# Fitting a minibinder to a Fic family protein

How do you cover a surface that is charged in one place and greasy in the next? Our target, a Fic family protein from Bacillaceae, offers arginines, which can form salt bridges but are costly to bury unpaired, close to leucines, prolines and tyrosines. A binder has to accommodate both chemistries.

Here is the target: MQEQINQLFEWYERNKDSLHPIALASHFHFRLVYIHPFADGNGRTARLVMNLILMQHGYPPAIIKAAPEHRLRYYGTLEKASIEGDIEPFVTLVADCVEESLQQYLQGLGIDKQGDDE

And here is the starting minibinder, 69 residues long: SEKERLKAKLRAALERLGFSEEQIEEMENMFDQLWASQELEGPMSEEEAELFFDFFIDFARFFRRHFLQ

Here is the predicted structure of the unmutated complex.
Amino acid sequence: MQEQINQLFEWYERNKDSLHPIALASHFHFRLVYIHPFADGNGRTARLVMNLILMQHGYPPAIIKAAPEHRLRYYGTLEKASIEGDIEPFVTLVADCVEESLQQYLQGLGIDKQGDDE
Amino acid sequence: SEKERLKAKLRAALERLGFSEEQIEEMENMFDQLWASQELEGPMSEEEAELFFDFFIDFARFFRRHFLQ
């Protein structure tokens, strides 16, 4: 378990300059949950660290919504990554969540003020 | 509740950081959504909620530096 965590951080260092930040953060999240290092809080820890990575690269946080359809997609894409080795649906989900956060912020600033910047 | 206590702290911090009222409302909305996301598996402990709050304050400082100048 400790070796898997060390290997996760080594993987991060090897890939942080070559992967797109959304892919980097998504892969980190999935690997952490897959390792399952804690008795509780693995999902919320993975989401928090994923969002720290996103922020460090200039992105707003990815918000995983609580509504049933969003939960189903979230857990379903992680399950697909685990069982089938196909992480791309999860990466796409994270990208969609980041885009929505950006649009929410743009909307909160008002069209007149925000339209000039984006 | 603990969430409401932390939101009061958040508003005070955002005011000190120079956010406008509209920006504070958006940040509070984002805080609510992220809070719900953190609780997908159940309620946060007090320690977990404080760590989440610290993260959100760091995000607000980053956002101010890069977007609000």

Every structure and outcome we discuss is computed, with the predicted interface as the judge, and nothing is measured. In each round, a script makes substitutions in the incumbent, the best design so far.

## The binder's loop and its flanks

When M44F and F52M enter the starting design, predicted binding declines sharply. In the incumbent, the binder's loop residue M44 rests on target R44, while F52, in helix 3, has no steady partner. The variant has no reliable placement, so we cannot say which change is responsible.

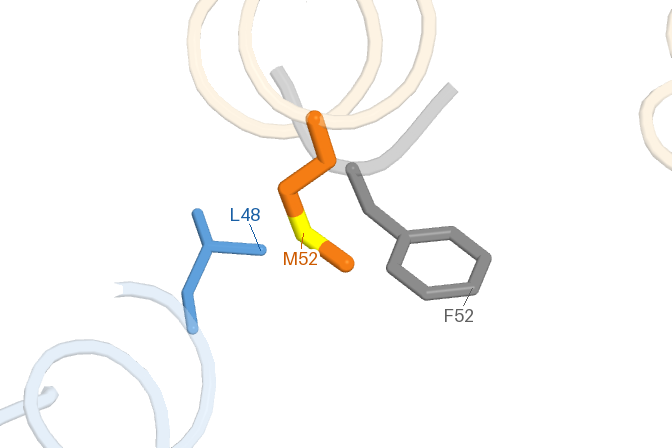
F52M near target L48, overlaid on the earlier pose, with the old side chain gray, the new one orange and the target's residues blue. Dashes in these pictures mark polar contacts in a single prediction; the text follows the consensus of the predictions, so the two can differ.

With E26Y and D58M in place, the binder is expected to bind about as well as before. In helix 2, position 26 trades a hydrogen bond to target Q104 for ring contacts with target Y105 and L109. Position 58 remains marginal. Gains and losses may cancel, and the incumbent stays.

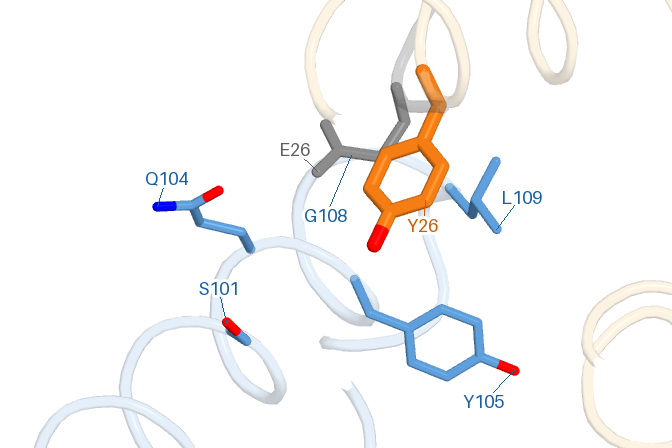
E26Y with target Q104, Y105, G108 and L109.

With P43L and E48V, the modelled grip is far weaker. Binder P43 only grazes target R44, but E48 forms a salt bridge with it, which valine cannot do. Losing proline could also loosen the loop. With no dependable pose, either explanation remains open.

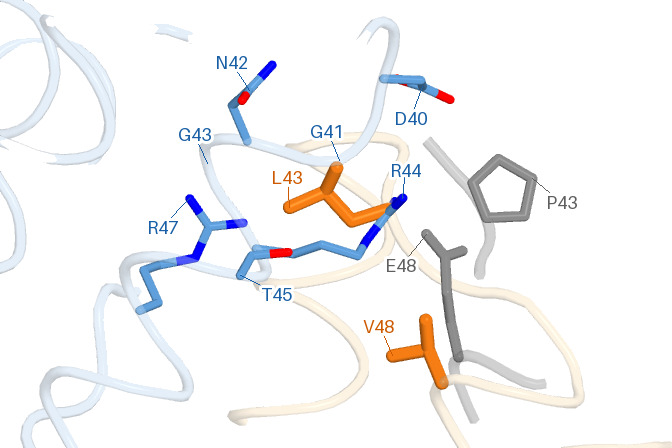
P43L and E48V near target G43, R44 and R47, overlaid on the earlier pose.

Should the binder carry L40P, its predicted affinity falls steeply. This loop leucine nestles among target R47, I64, A66, R71 and Y74. Proline keeps no steady contact, and the binder sits differently. Its short ring and constrained backbone probably cannot fill that pocket.

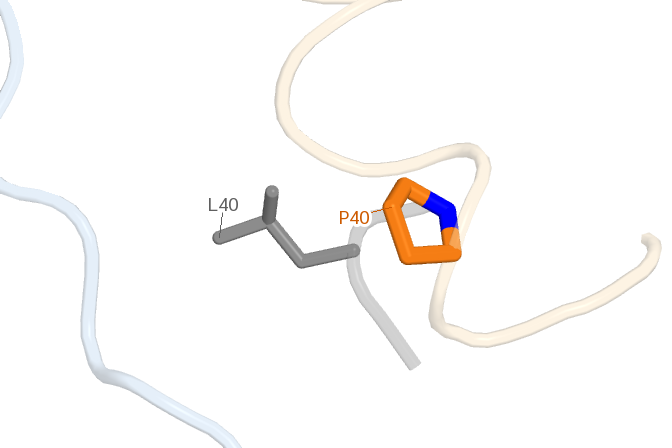
L40P, with the earlier binder overlaid on the variant's pose and no target residues drawn.

When M30Q and P43I are introduced, computed binding drops heavily. Binder M30 lies against target P61, a nonpolar partner that may suit glutamine poorly. But the loop also loses its proline again, and the uncertain placement cannot separate the two.

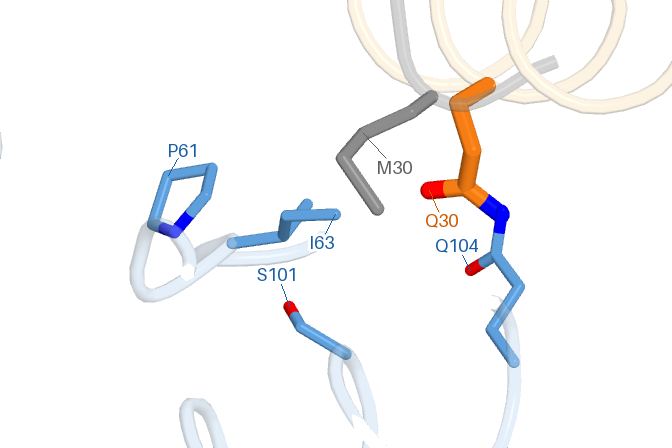
M30Q near target P61, I63 and Q104, overlaid on the earlier pose.

With L40F and F63L in place, the prediction is weaker binding. Binder F40 stays in the pocket, gaining target K65 but losing R47, and nearby binder S37 loses its hydrogen bond to the target's I64 backbone. Binder L63 still meets target Y105. The ring may crowd the pocket, though this pair cannot prove it.

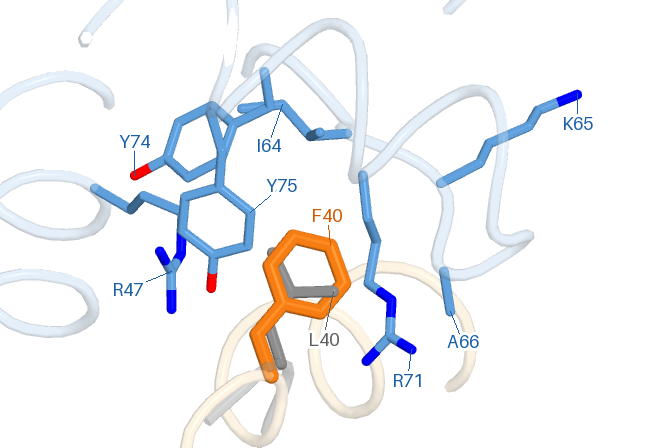
L40F with target R47, I64, K65, A66, R71 and Y74.

## The helices across the middle of the site

With F55Y, the binder is predicted to grip far less well. The phenylalanine, in helix 3, sits against target L48, N51 and L52. Tyrosine retains only L48, and the pose shifts. Apparently this snug, largely nonpolar spot has no place for an added hydroxyl.

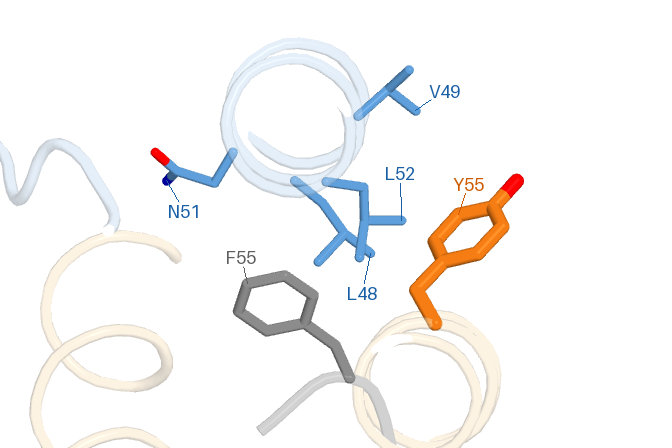
F55Y with target L48, N51 and L52.

Should the binder carry Q38K, its modelled affinity plunges. Binder Q38, in helix 2, leans on target R44 and hydrogen-bonds to it through the backbone. The variant finds no trustworthy pose. A positive charge beside target R44 and R47 is plausibly repelled.

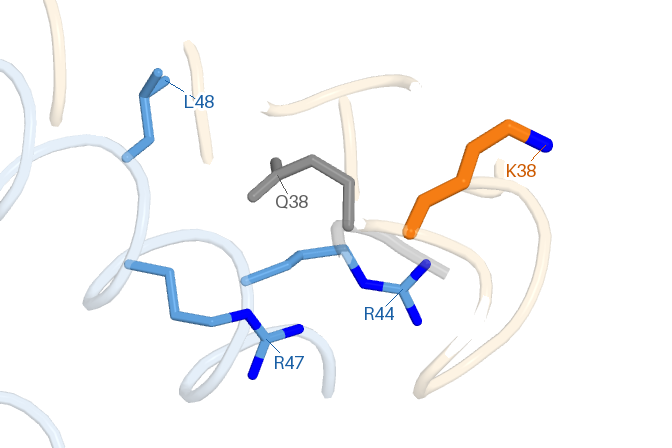
Q38K with target R44, R47 and L48.

When L34A and M44L come in, predicted binding declines greatly. Binder L34 covers target P61 and I63, whereas alanine scarcely reaches I63. Binder L44 still rests on target R44. That points toward lost bulk at position 34, without isolating it.

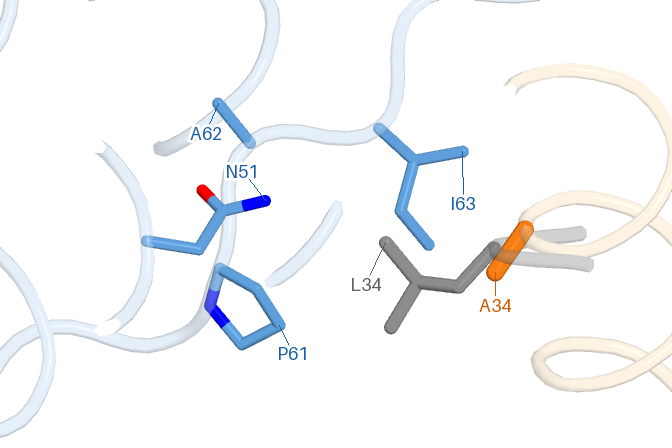
L34A with target N51, P61 and I63.

With Q38A in place, the binder is expected to bind less well. Its backbone hydrogen bond to target R44 survives, but the side-chain contact goes, and binder L34 slips off target P61. The cost is smaller than with lysine, suggesting that glutamine supplies useful bulk without an unwelcome charge.

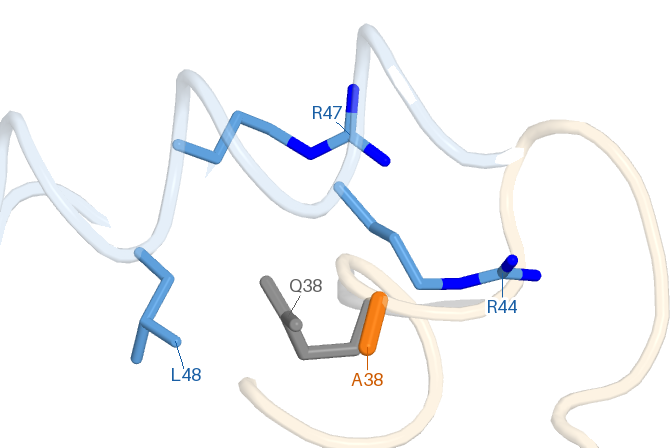
Q38A with target R44, R47 and L48.

With E26S and E41L, the computed grip is much weaker, and the placement is unreliable. In the incumbent, binder E41 forms a salt bridge with target R47 and a hydrogen bond with Y75, and leucine can offer neither. Serine also shortens the reach toward target Q104, so both changes may contribute.

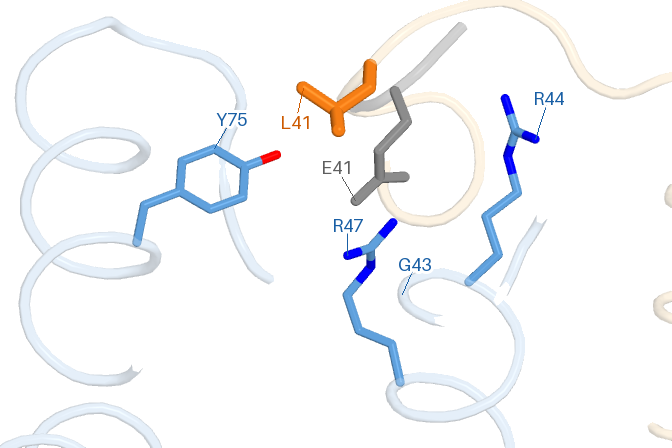
E41L with target R44, R47 and Y75.

Should the binder carry L34V and F63Q, its predicted affinity falls a long way. Valine offers less reach toward target P61 and I63, and glutamine removes the ring that meets target Y105. Both could thin the nonpolar contact, but there is no convincing pose to check.

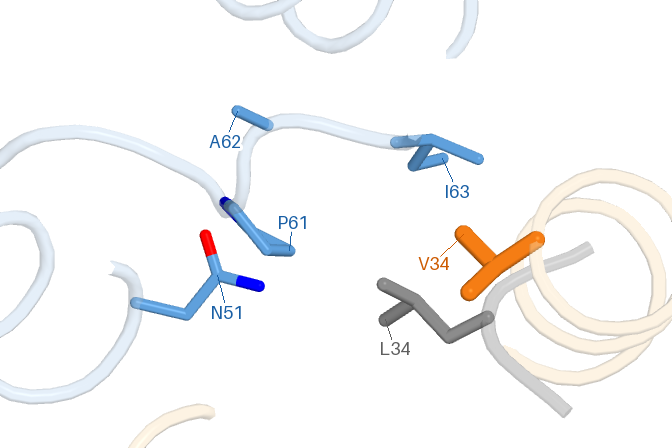
L34V near target P61 and I63, overlaid on the earlier pose.

When M30V and L34K are introduced, modelled binding declines severely, again without a settled pose. Both original residues lie on target P61, so one substitution shortens that cover and the other puts charge into it. We still have the starting design as incumbent.

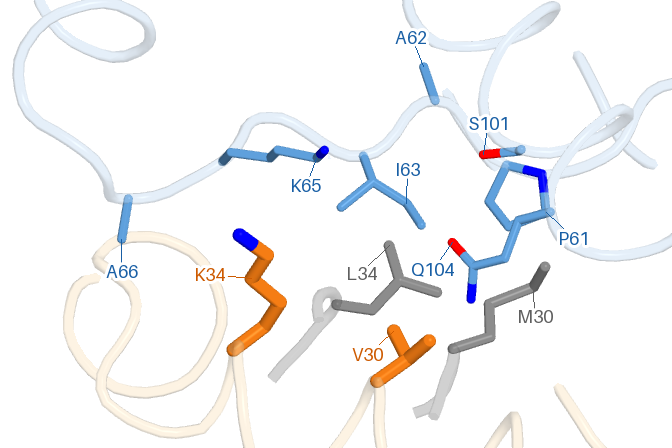
L34K and M30V near target P61, I63 and Q104, overlaid on the earlier pose.

## The surface around target Y105

With F59E in place, the binder is predicted to bind better, and becomes the incumbent. The helix 3 phenylalanine lay on target M55, P60 and P61. Glutamate keeps P61 and adds a hydrogen bond to target Y105, while binder F67 now meets target L102, Y105 and L109. A polar partner for the tyrosine's hydroxyl may help seat this helix.

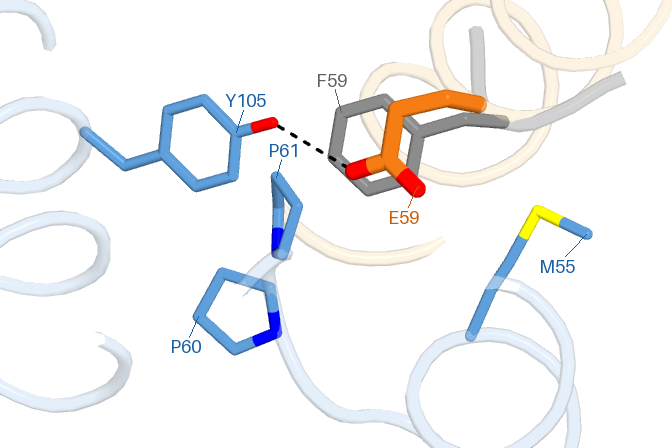
F59E with target M55, P60, P61 and Y105.

With F67L, the modelled grip is weaker than the new incumbent's. Near the binder's C-terminus, the ring spans target L102, Y105 and L109, while leucine merely brushes I111. The smaller side chain seems unable to bridge that surface, so F67 stays.

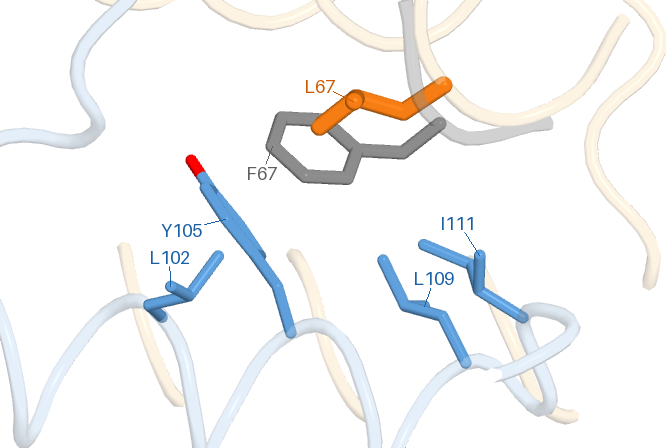
F67L with target L102, Y105, L109 and I111.

Should the binder carry N29T, its predicted affinity holds roughly steady. Both side chains only skim target Q104 from helix 2, so little appears to be at stake. The incumbent remains.

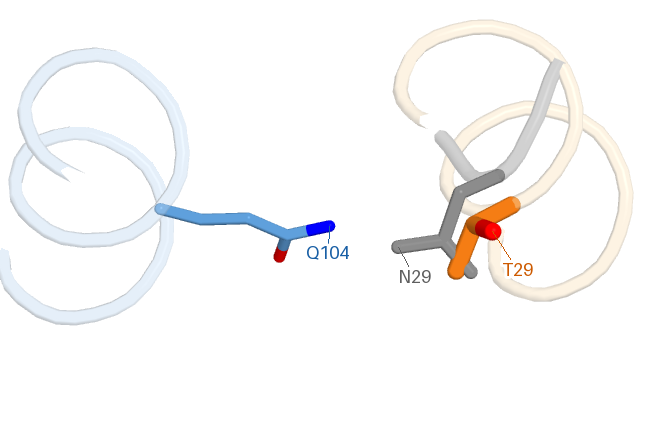
N29T with target Q104.

When E26F and Q33E join the incumbent, computed binding improves, and both carry forward. Binder F26 gives up a hydrogen bond to target Q104 but spreads across Q104, Y105, G108 and L109. Binder F19, Q23 and M27 also gain contacts with target L109. Position 33 loses its own bond to target Q104 and becomes marginal. The ring is a tempting explanation, but it is never tested alone, and tyrosine here brought no net gain alongside D58M.

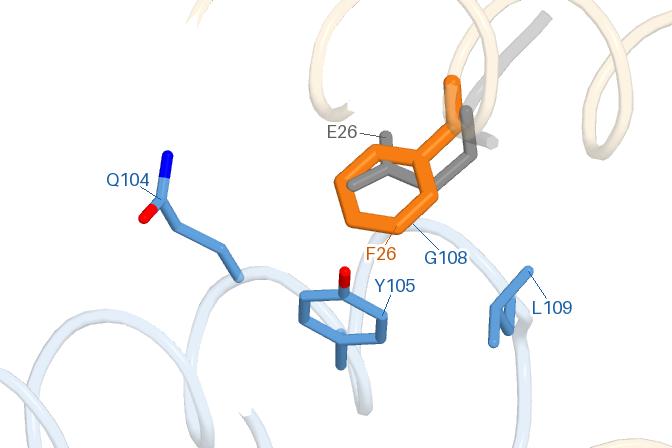
E26F with target Q104, Y105, G108 and L109.

With E59S in place, the binder is expected to bind far less well. In the current incumbent, E59 lies against target M55, P61 and Y105 and hydrogen-bonds to the last. Serine hardly reaches M55. Compare all three residues tried here: phenylalanine has bulk and serine has polarity, but glutamate probably benefits from combining reach with a polar tip. We keep E59.

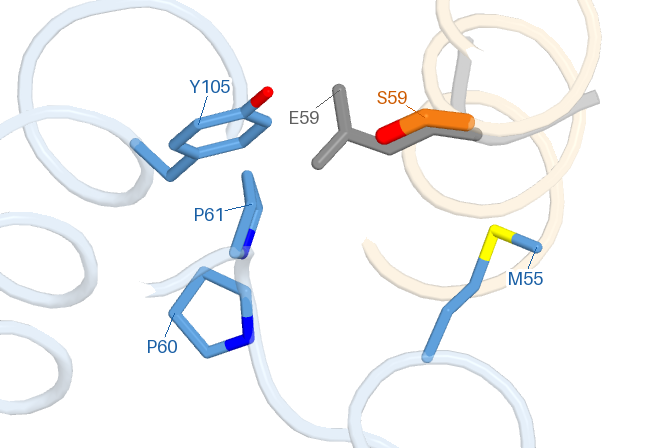
E59S with target M55, P60, P61 and Y105.

## What this target wants

The best design overall carries E26F, Q33E and F59E. Its interface is confidently modelled, and its predicted binding is far better than at the start.

Here is its sequence: SEKERLKAKLRAALERLGFSEEQIEFMENMFDELWASQELEGPMSEEEAELFFDFFIDEARFFRRHFLQ

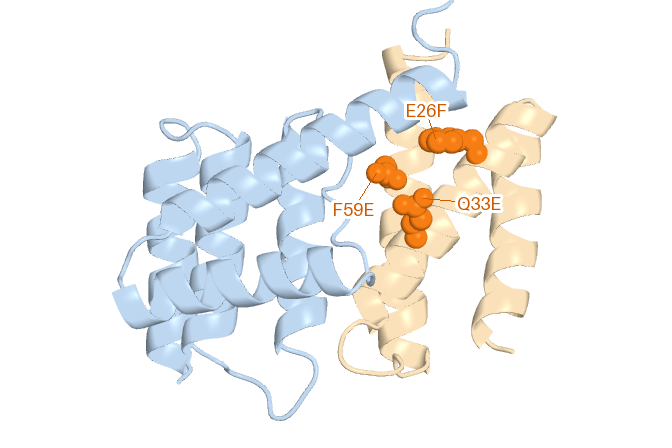
The final complex, with the target pale blue, the binder pale orange and the side chains that differ from the start as orange spheres.

Around target R44 and R47, the predictions favor neutral Q38 on the binder, with L40 filling the adjacent pocket. Binder E41 and E48 supply salt bridges, although their removal is only tested in pairs.

Across the middle, they favor binder F55 against target L48 and L52 and, on paired evidence, nonpolar L34 and M30 in helix 2. Near target Y105 and L109, they favor a long hydrogen-bond acceptor at binder position 59, a ring at 67 and, less certainly, a ring at 26.

They weigh against positive charge or lost bulk at binder position 38, proline at 40, a hydroxyl on the ring at 55, and shorter side chains at 59 and 67. On this surface, the predictions reward side chains long enough to reach their partners, with polar groups placed where the target can answer them.